Editing a minibinder against a Vibrio histidine phosphatase family protein

The target is a histidine phosphatase family protein from Vibrio.

Target sequence: MTEIHIFRHGETQWNLEHRAQGSLDSKLTALGRTQAKDARVKIIGVSFDVAFTSTSERAYQTAEILLADQPTPIHPLDKLKEIDMGIWEGMTYEEIQQRYPVEYHNFWNKPSCYKPLGGERFEELEQRAVTVLDEITAEHSGKTILLISHAGFIKTLINTLLGRPIDEIWAKPYTSNLTHSVIKRELEGEYHVMKYCDHPWGSGC

Starting binder: QSVDEMSPAEQQNYGEKLFGELRQYLREKEGPEDAEEIMTLLDRAMKRDESIYLFALRMGDSLEKLADAVFALLFFD

All structures and effects on binding described here are inferred from computed predictions, not measured.

1. True or false: D49N with F76A favors binding relative to the starting design? True, by prediction. Binder Phe76, next to the C-terminus, fills a pocket that includes target Glu82, Met85, Tyr93, Trp108 and Trp170. Alanine keeps only Tyr93, Trp108 and a backbone hydrogen bond to Arg8, while binder Asp77 gains packing on target Glu82 and His150. The ring may have crowded the tail, though Asn49, a binder loop residue grazing target Leu16 and His18, could also contribute. This variant becomes the reference.

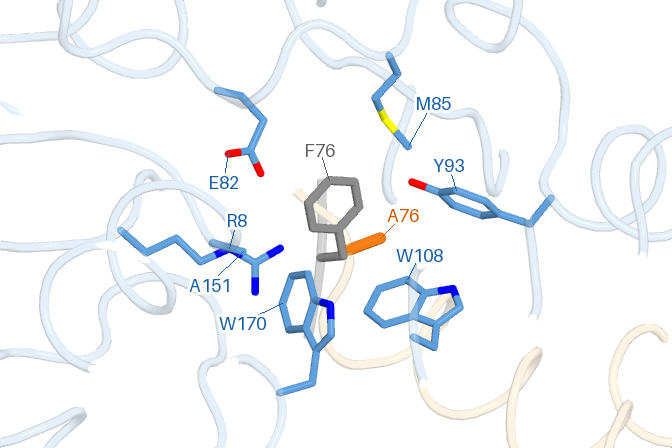
F76A near target Arg8, Tyr93 and Trp108, with the old side chain gray, the new one orange and target residues blue. Throughout, dashed lines are the polar contacts of just the one model drawn; only those that persist from model to model count as bonds in the text.

2. Does D34Y with D77G hurt binding? Yes, predicted binding suffers greatly, and no reliable complex emerges. In the reference, binder Asp34 on helix 2 pairs with target Lys172, while Asp77 forms salt bridges with target Arg8 and Arg58 and hydrogen bonds with His9 and His150. Both edits remove a carboxylate facing positive charge, so either could be responsible.

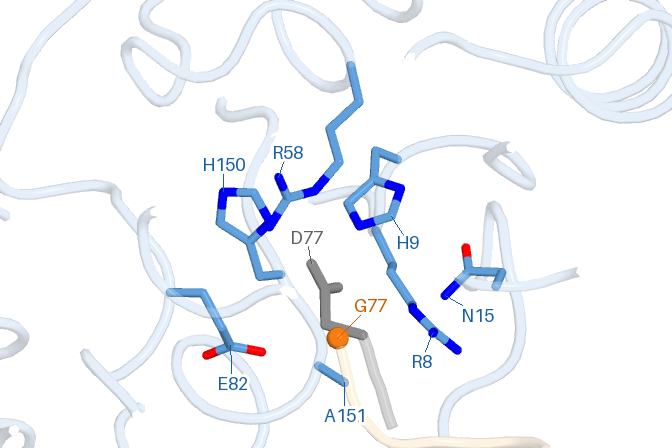
D77G near target Arg8, His9, Arg58 and His150.

3. How would you summarise the consequence of F71N with F75Q? Greatly reduced binding is predicted. Both phenylalanines lie on binder helix 4, against target Tyr174. Asn71 retains only target Trp108, and binder Glu37 also loses Tyr174. Gln75 adds hydrogen bonds to the backbone of target Trp170 and Thr175, but these probably cannot repay the loss of two nonpolar rings on an aromatic surface.

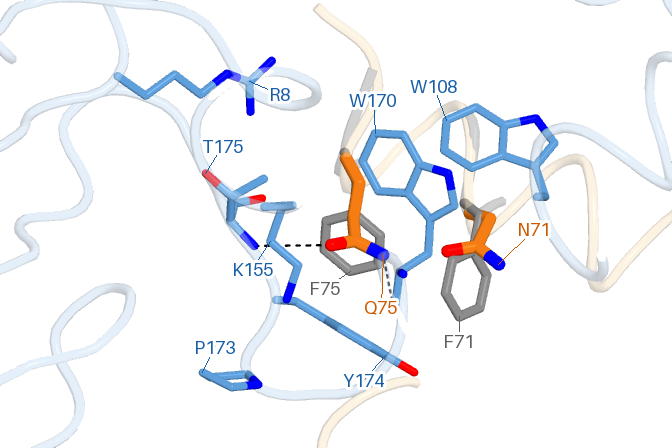
F71N and F75Q near target Trp108, Trp170, Tyr174 and Thr175.

4. In short, what is the expected effect of D34T with A76V? Binding is expected to diminish sharply, and the binder's placement becomes uncertain. Threonine cannot reproduce the salt bridge to target Lys172, and branched valine may sit awkwardly beside target Tyr93 and Trp108. Size alone is an unlikely explanation, since the starting binder accommodates Phe76.

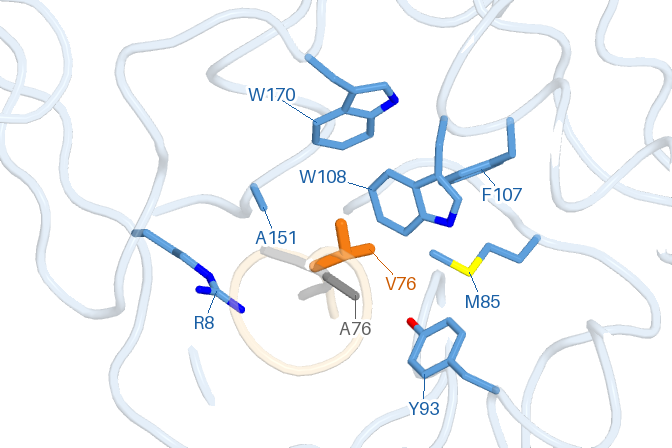
A76V near target Arg8, Tyr93 and Trp108.

5. Would F55M with D68T likely compromise the binder's hold? Yes, the modelled hold weakens. Met55, on binder helix 3, meets target Glu94 as phenylalanine did. On helix 4, Thr68 keeps aspartate's hydrogen bond to target Asn109 but loses the one to His105, and binder Lys29 loses its bond to Asn109. A thinner polar network is a plausible cause.

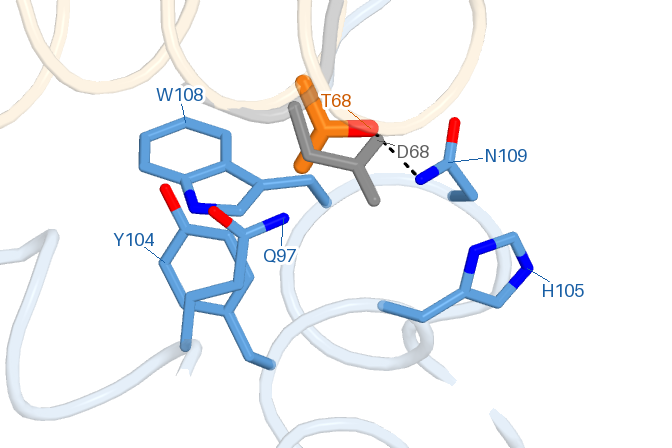
D68T near target Tyr104, His105, Trp108 and Asn109.

6. How do M59L and A69R rate as a modification? Very harmful, the prediction says. Binder position 59 only brushes target Gln97 with either residue. Ala69 on binder helix 4 lies near target Gln97 and Tyr104, whereas arginine reaches to Glu94. A long side chain may fit poorly here, but the contacts do not explain so large a drop.

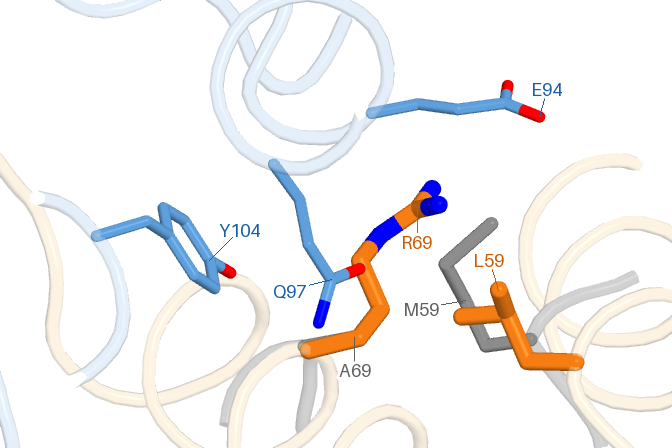
M59L and A69R near target Glu94, Gln97 and Tyr104.

7. True or false: F75A with A76R favors binding? False; it is predicted to disfavor binding strongly, leaving no dependable arrangement. The first edit removes a ring that rests on target Tyr174. The second puts positive charge near target Arg8, where repulsion is plausible. Their effects cannot be separated.

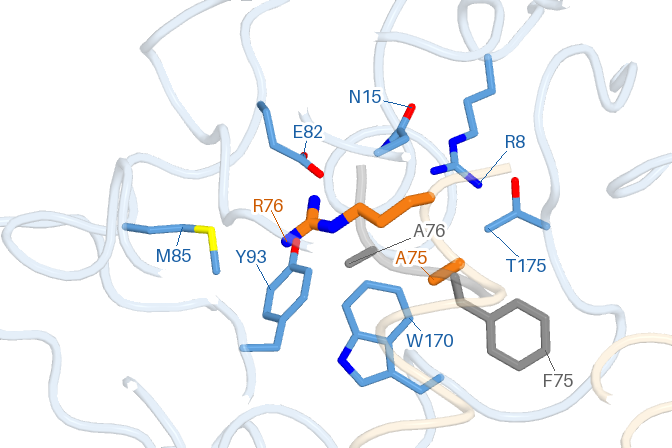
F75A and A76R, laid onto the reference's pose, near target Arg8, Tyr93 and Trp170.

8. Does K29L with I52Q hurt binding? Yes, badly, in the model. Leucine on binder helix 1 cannot make lysine's hydrogen bond to target Asn109, although Gln52 on helix 3 adds one to target His18. Binder Asp77 also loses its bonds to target Asn15, Arg58 and His150, suggesting that the tail shifts.

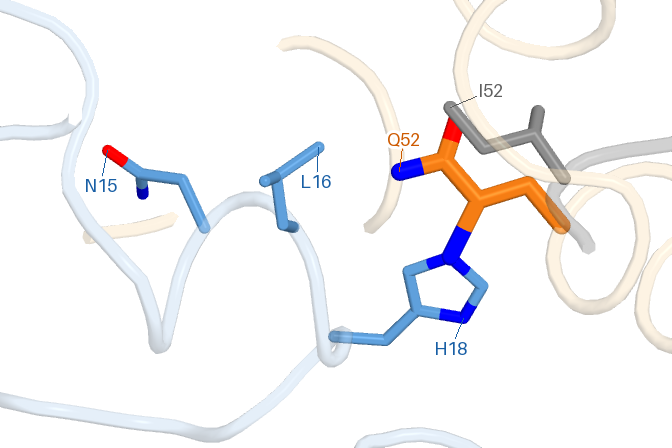
I52Q near target Asn15, Leu16 and His18.

9. What sums up the effect of S51D with D77N? Much weaker predicted binding. Binder position 51 skims target His18 before and after. Asn77 lacks the salt bridges to target Arg8 and Arg58, and instead bonds to Tyr93 and the backbone of Arg19, Gln21 and Gly22. An amide of similar shape seems a poor substitute for charge in this basic pocket, though the edit is not tested alone.

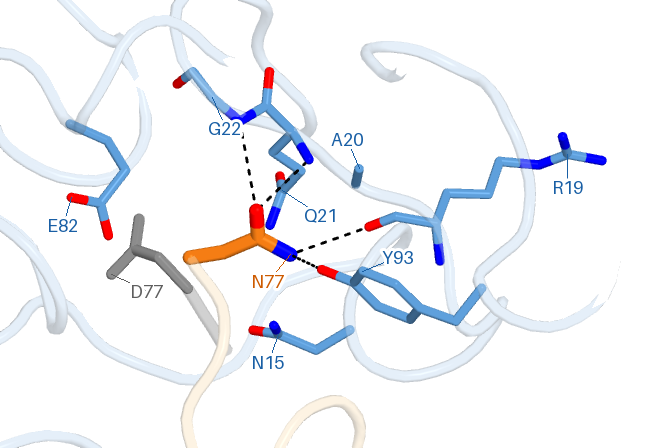
D77N near target Arg19, Gln21, Gly22 and Tyr93.

10. What effect is expected from A72W? Essentially none on binding. Ala72, on binder helix 4, touches target Tyr93 and Trp108. Tryptophan extends this to Met85, Trp88, Tyr104 and Phe107 and hydrogen-bonds to the Tyr104 backbone. Meanwhile binder Asp77 loses its bonds to target Asn15 and Arg58, perhaps offsetting the gain. The reference stays as it is.

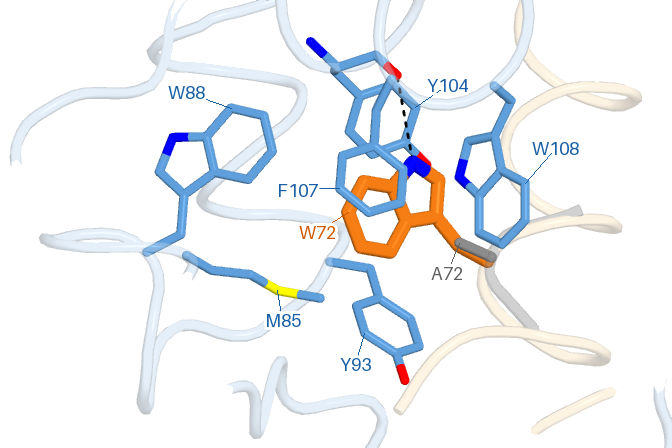
A72W near target Met85, Trp88, Tyr93, Tyr104, Phe107 and Trp108.

11. Would E64Y with F71L likely loosen the hold? Yes, severely by prediction, with no trustworthy complex to inspect. In the reference, binder Glu64 on helix 4 lies against target His105, and Phe71 spans target Trp108 and Tyr174. Tyrosine's bulk or leucine's branched shape might disturb that seating, but the cause is unresolved.

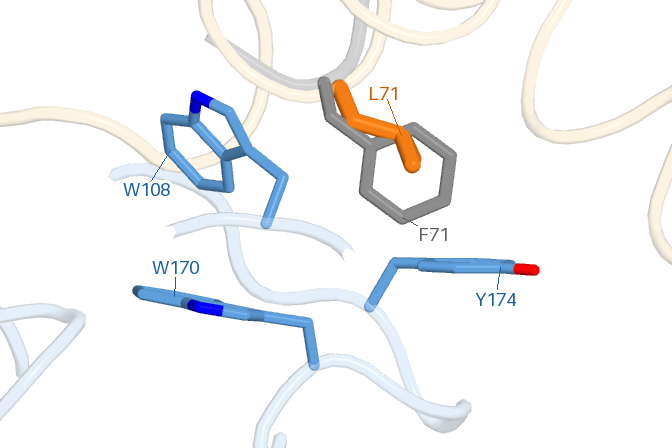
F71L near target Trp108, Trp170 and Tyr174.

12. How would you rate K29S with K65W? Most likely very harmful to predicted binding. Trp65, on binder helix 4, keeps lysine's contacts with target Gln97 and adds Pro101. Ser29, however, no longer reaches target Asn109, and binder Asp77 again loses its bonds to target Asn15, Arg58 and His150. The parallel with variant 8 suggests that Lys29 helps position the binder.

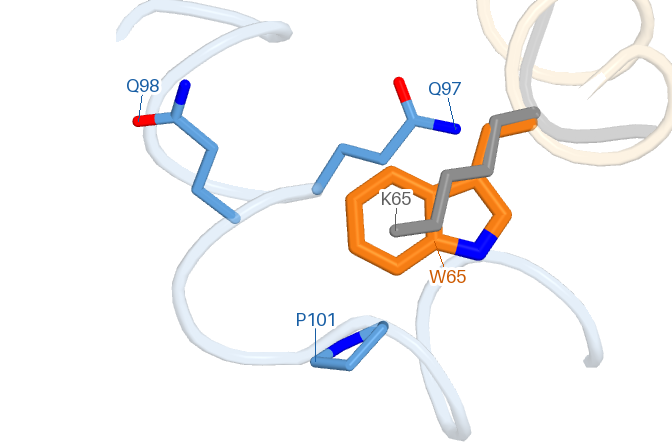
K65W near target Gln97, Gln98 and Pro101.

13. True or false: D68H with F71Y favors binding? False; computed binding falls steeply, and the binder finds no convincing position. Histidine replaces a compact carboxylate that hydrogen-bonds to target His105 and Asn109, while tyrosine adds a hydroxyl beside target Trp108 and Tyr174. Either might disrupt the fit of binder helix 4.

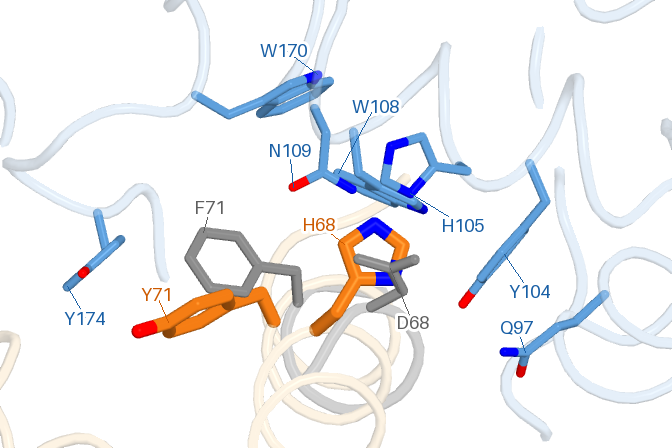
D68H and F71Y near target His105, Trp108, Asn109 and Tyr174.

14. Does A69S hurt binding? No, it is predicted to help. Where alanine only grazes target Gln97 and Tyr104, serine hydrogen-bonds to Tyr104, probably because it adds a hydroxyl with little bulk. Binder Ser51 also gains a bond to target His18, and the binder's own Arg58 pairs with target Glu94. This variant becomes the reference.

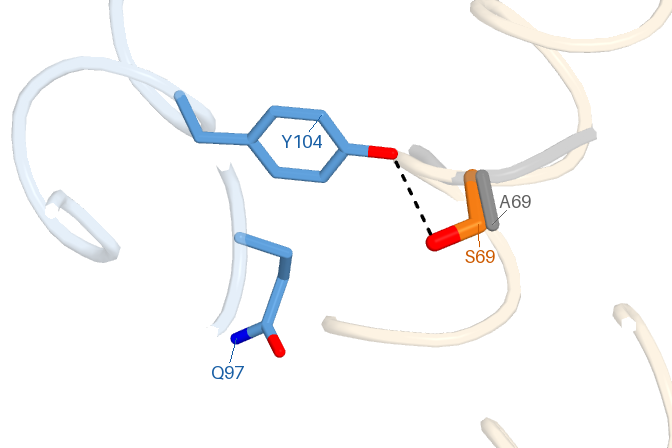
A69S near target Gln97 and Tyr104.

15. What is the consequence of E30Y with A72W, in brief? Enhanced binding is predicted. Binder Glu30, on helix 1, has no consistent partner, whereas tyrosine lightly touches target Asn109 and Tyr174, and binder Asp34 gains a hydrogen bond to Tyr174. Trp72 fills the same largely aromatic pocket as in variant 10. Since it was neutral there, the gain may come from Tyr30 or from tryptophan combining with Tyr30 or Ser69. Both edits enter the reference.

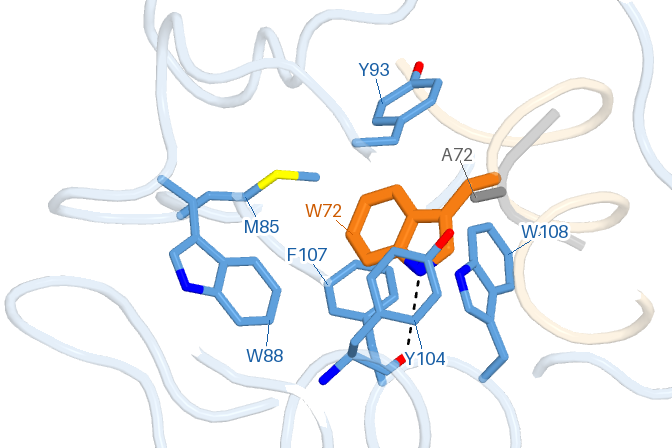
A72W near target Met85, Trp88, Tyr93, Tyr104, Phe107 and Trp108.

16. What effect is expected from L73I? Binding is expected to stay about the same. Leucine on binder helix 4 rests against target His18 and Tyr93, while isoleucine merely brushes Tyr93. Those contacts apparently contribute little, and the reference keeps leucine.

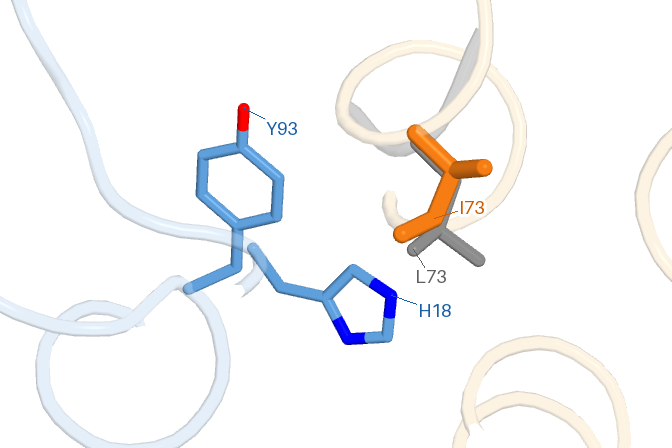
L73I near target His18 and Tyr93.

17. Would F71M likely compromise the hold? Unlikely; the predicted hold hardly changes. Methionine keeps target Trp108 but loses Tyr174, while binder Asp77 makes bonds to target Asn15, Arg58 and His150 that the reference lacks. A flexible nonpolar chain seems an adequate substitute for the ring, but the reference keeps phenylalanine.

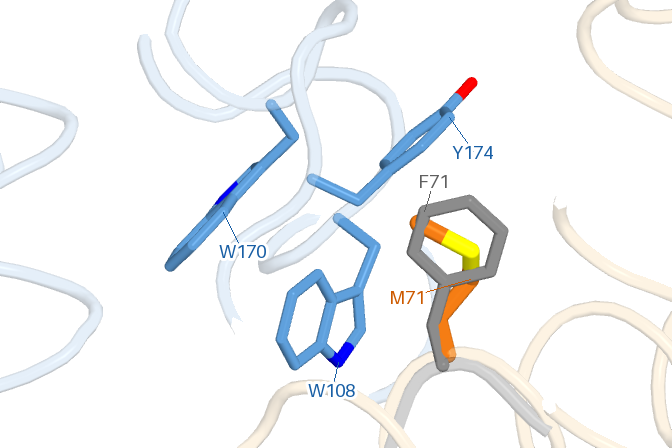
F71M near target Trp108, Trp170 and Tyr174.

The best design is variant 15, carrying E30Y, D49N, A69S, A72W and F76A. Its interface is modelled with confidence, and its predicted binding is far better than the starting binder's.

Final binder: QSVDEMSPAEQQNYGEKLFGELRQYLREKYGPEDAEEIMTLLDRAMKRNESIYLFALRMGDSLEKLADSVFWLLFAD

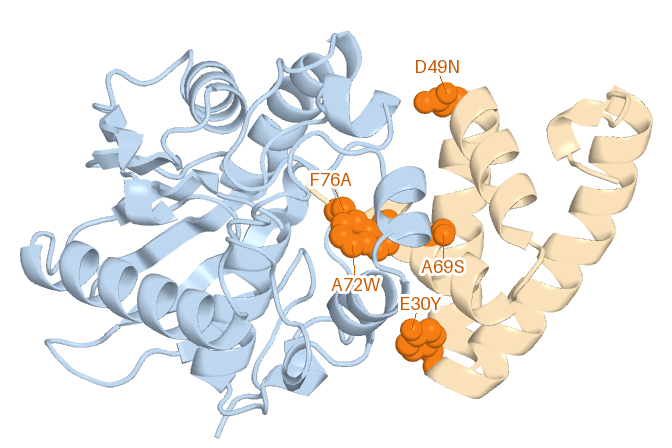
The final complex, with the target pale blue, the binder pale orange and side chains that differ from the start as orange spheres.

The predictions favor an interface carried by the binder's fourth helix and tail. They favor Asp77 in the basic pocket around target Arg8 and His9, preceded by a small Ala76. The target's aromatic surface suits nonpolar binder residues: phenylalanine or methionine at 71 against Trp108, and phenylalanine at 75 against Tyr174. Binder Trp72 fits the pocket beside target Tyr93, though it accompanies a gain only with Tyr30 and Ser69 present. Around this core, the predictions favor binder Ser69 bonding to target Tyr104, Asp68 to His105 and Asn109, Lys29 to Asn109, and Asp34 to Lys172.

They disfavor removing the binder's charges at 29, 34, 68 or 77, putting polar residues at 71 and 75, and placing arginine at 69 or 76, or valine at 76. These warnings all come from paired edits, so each is provisional. The clearest single-edit gain in predicted binding comes from one small, well-placed hydroxyl at binder position 69.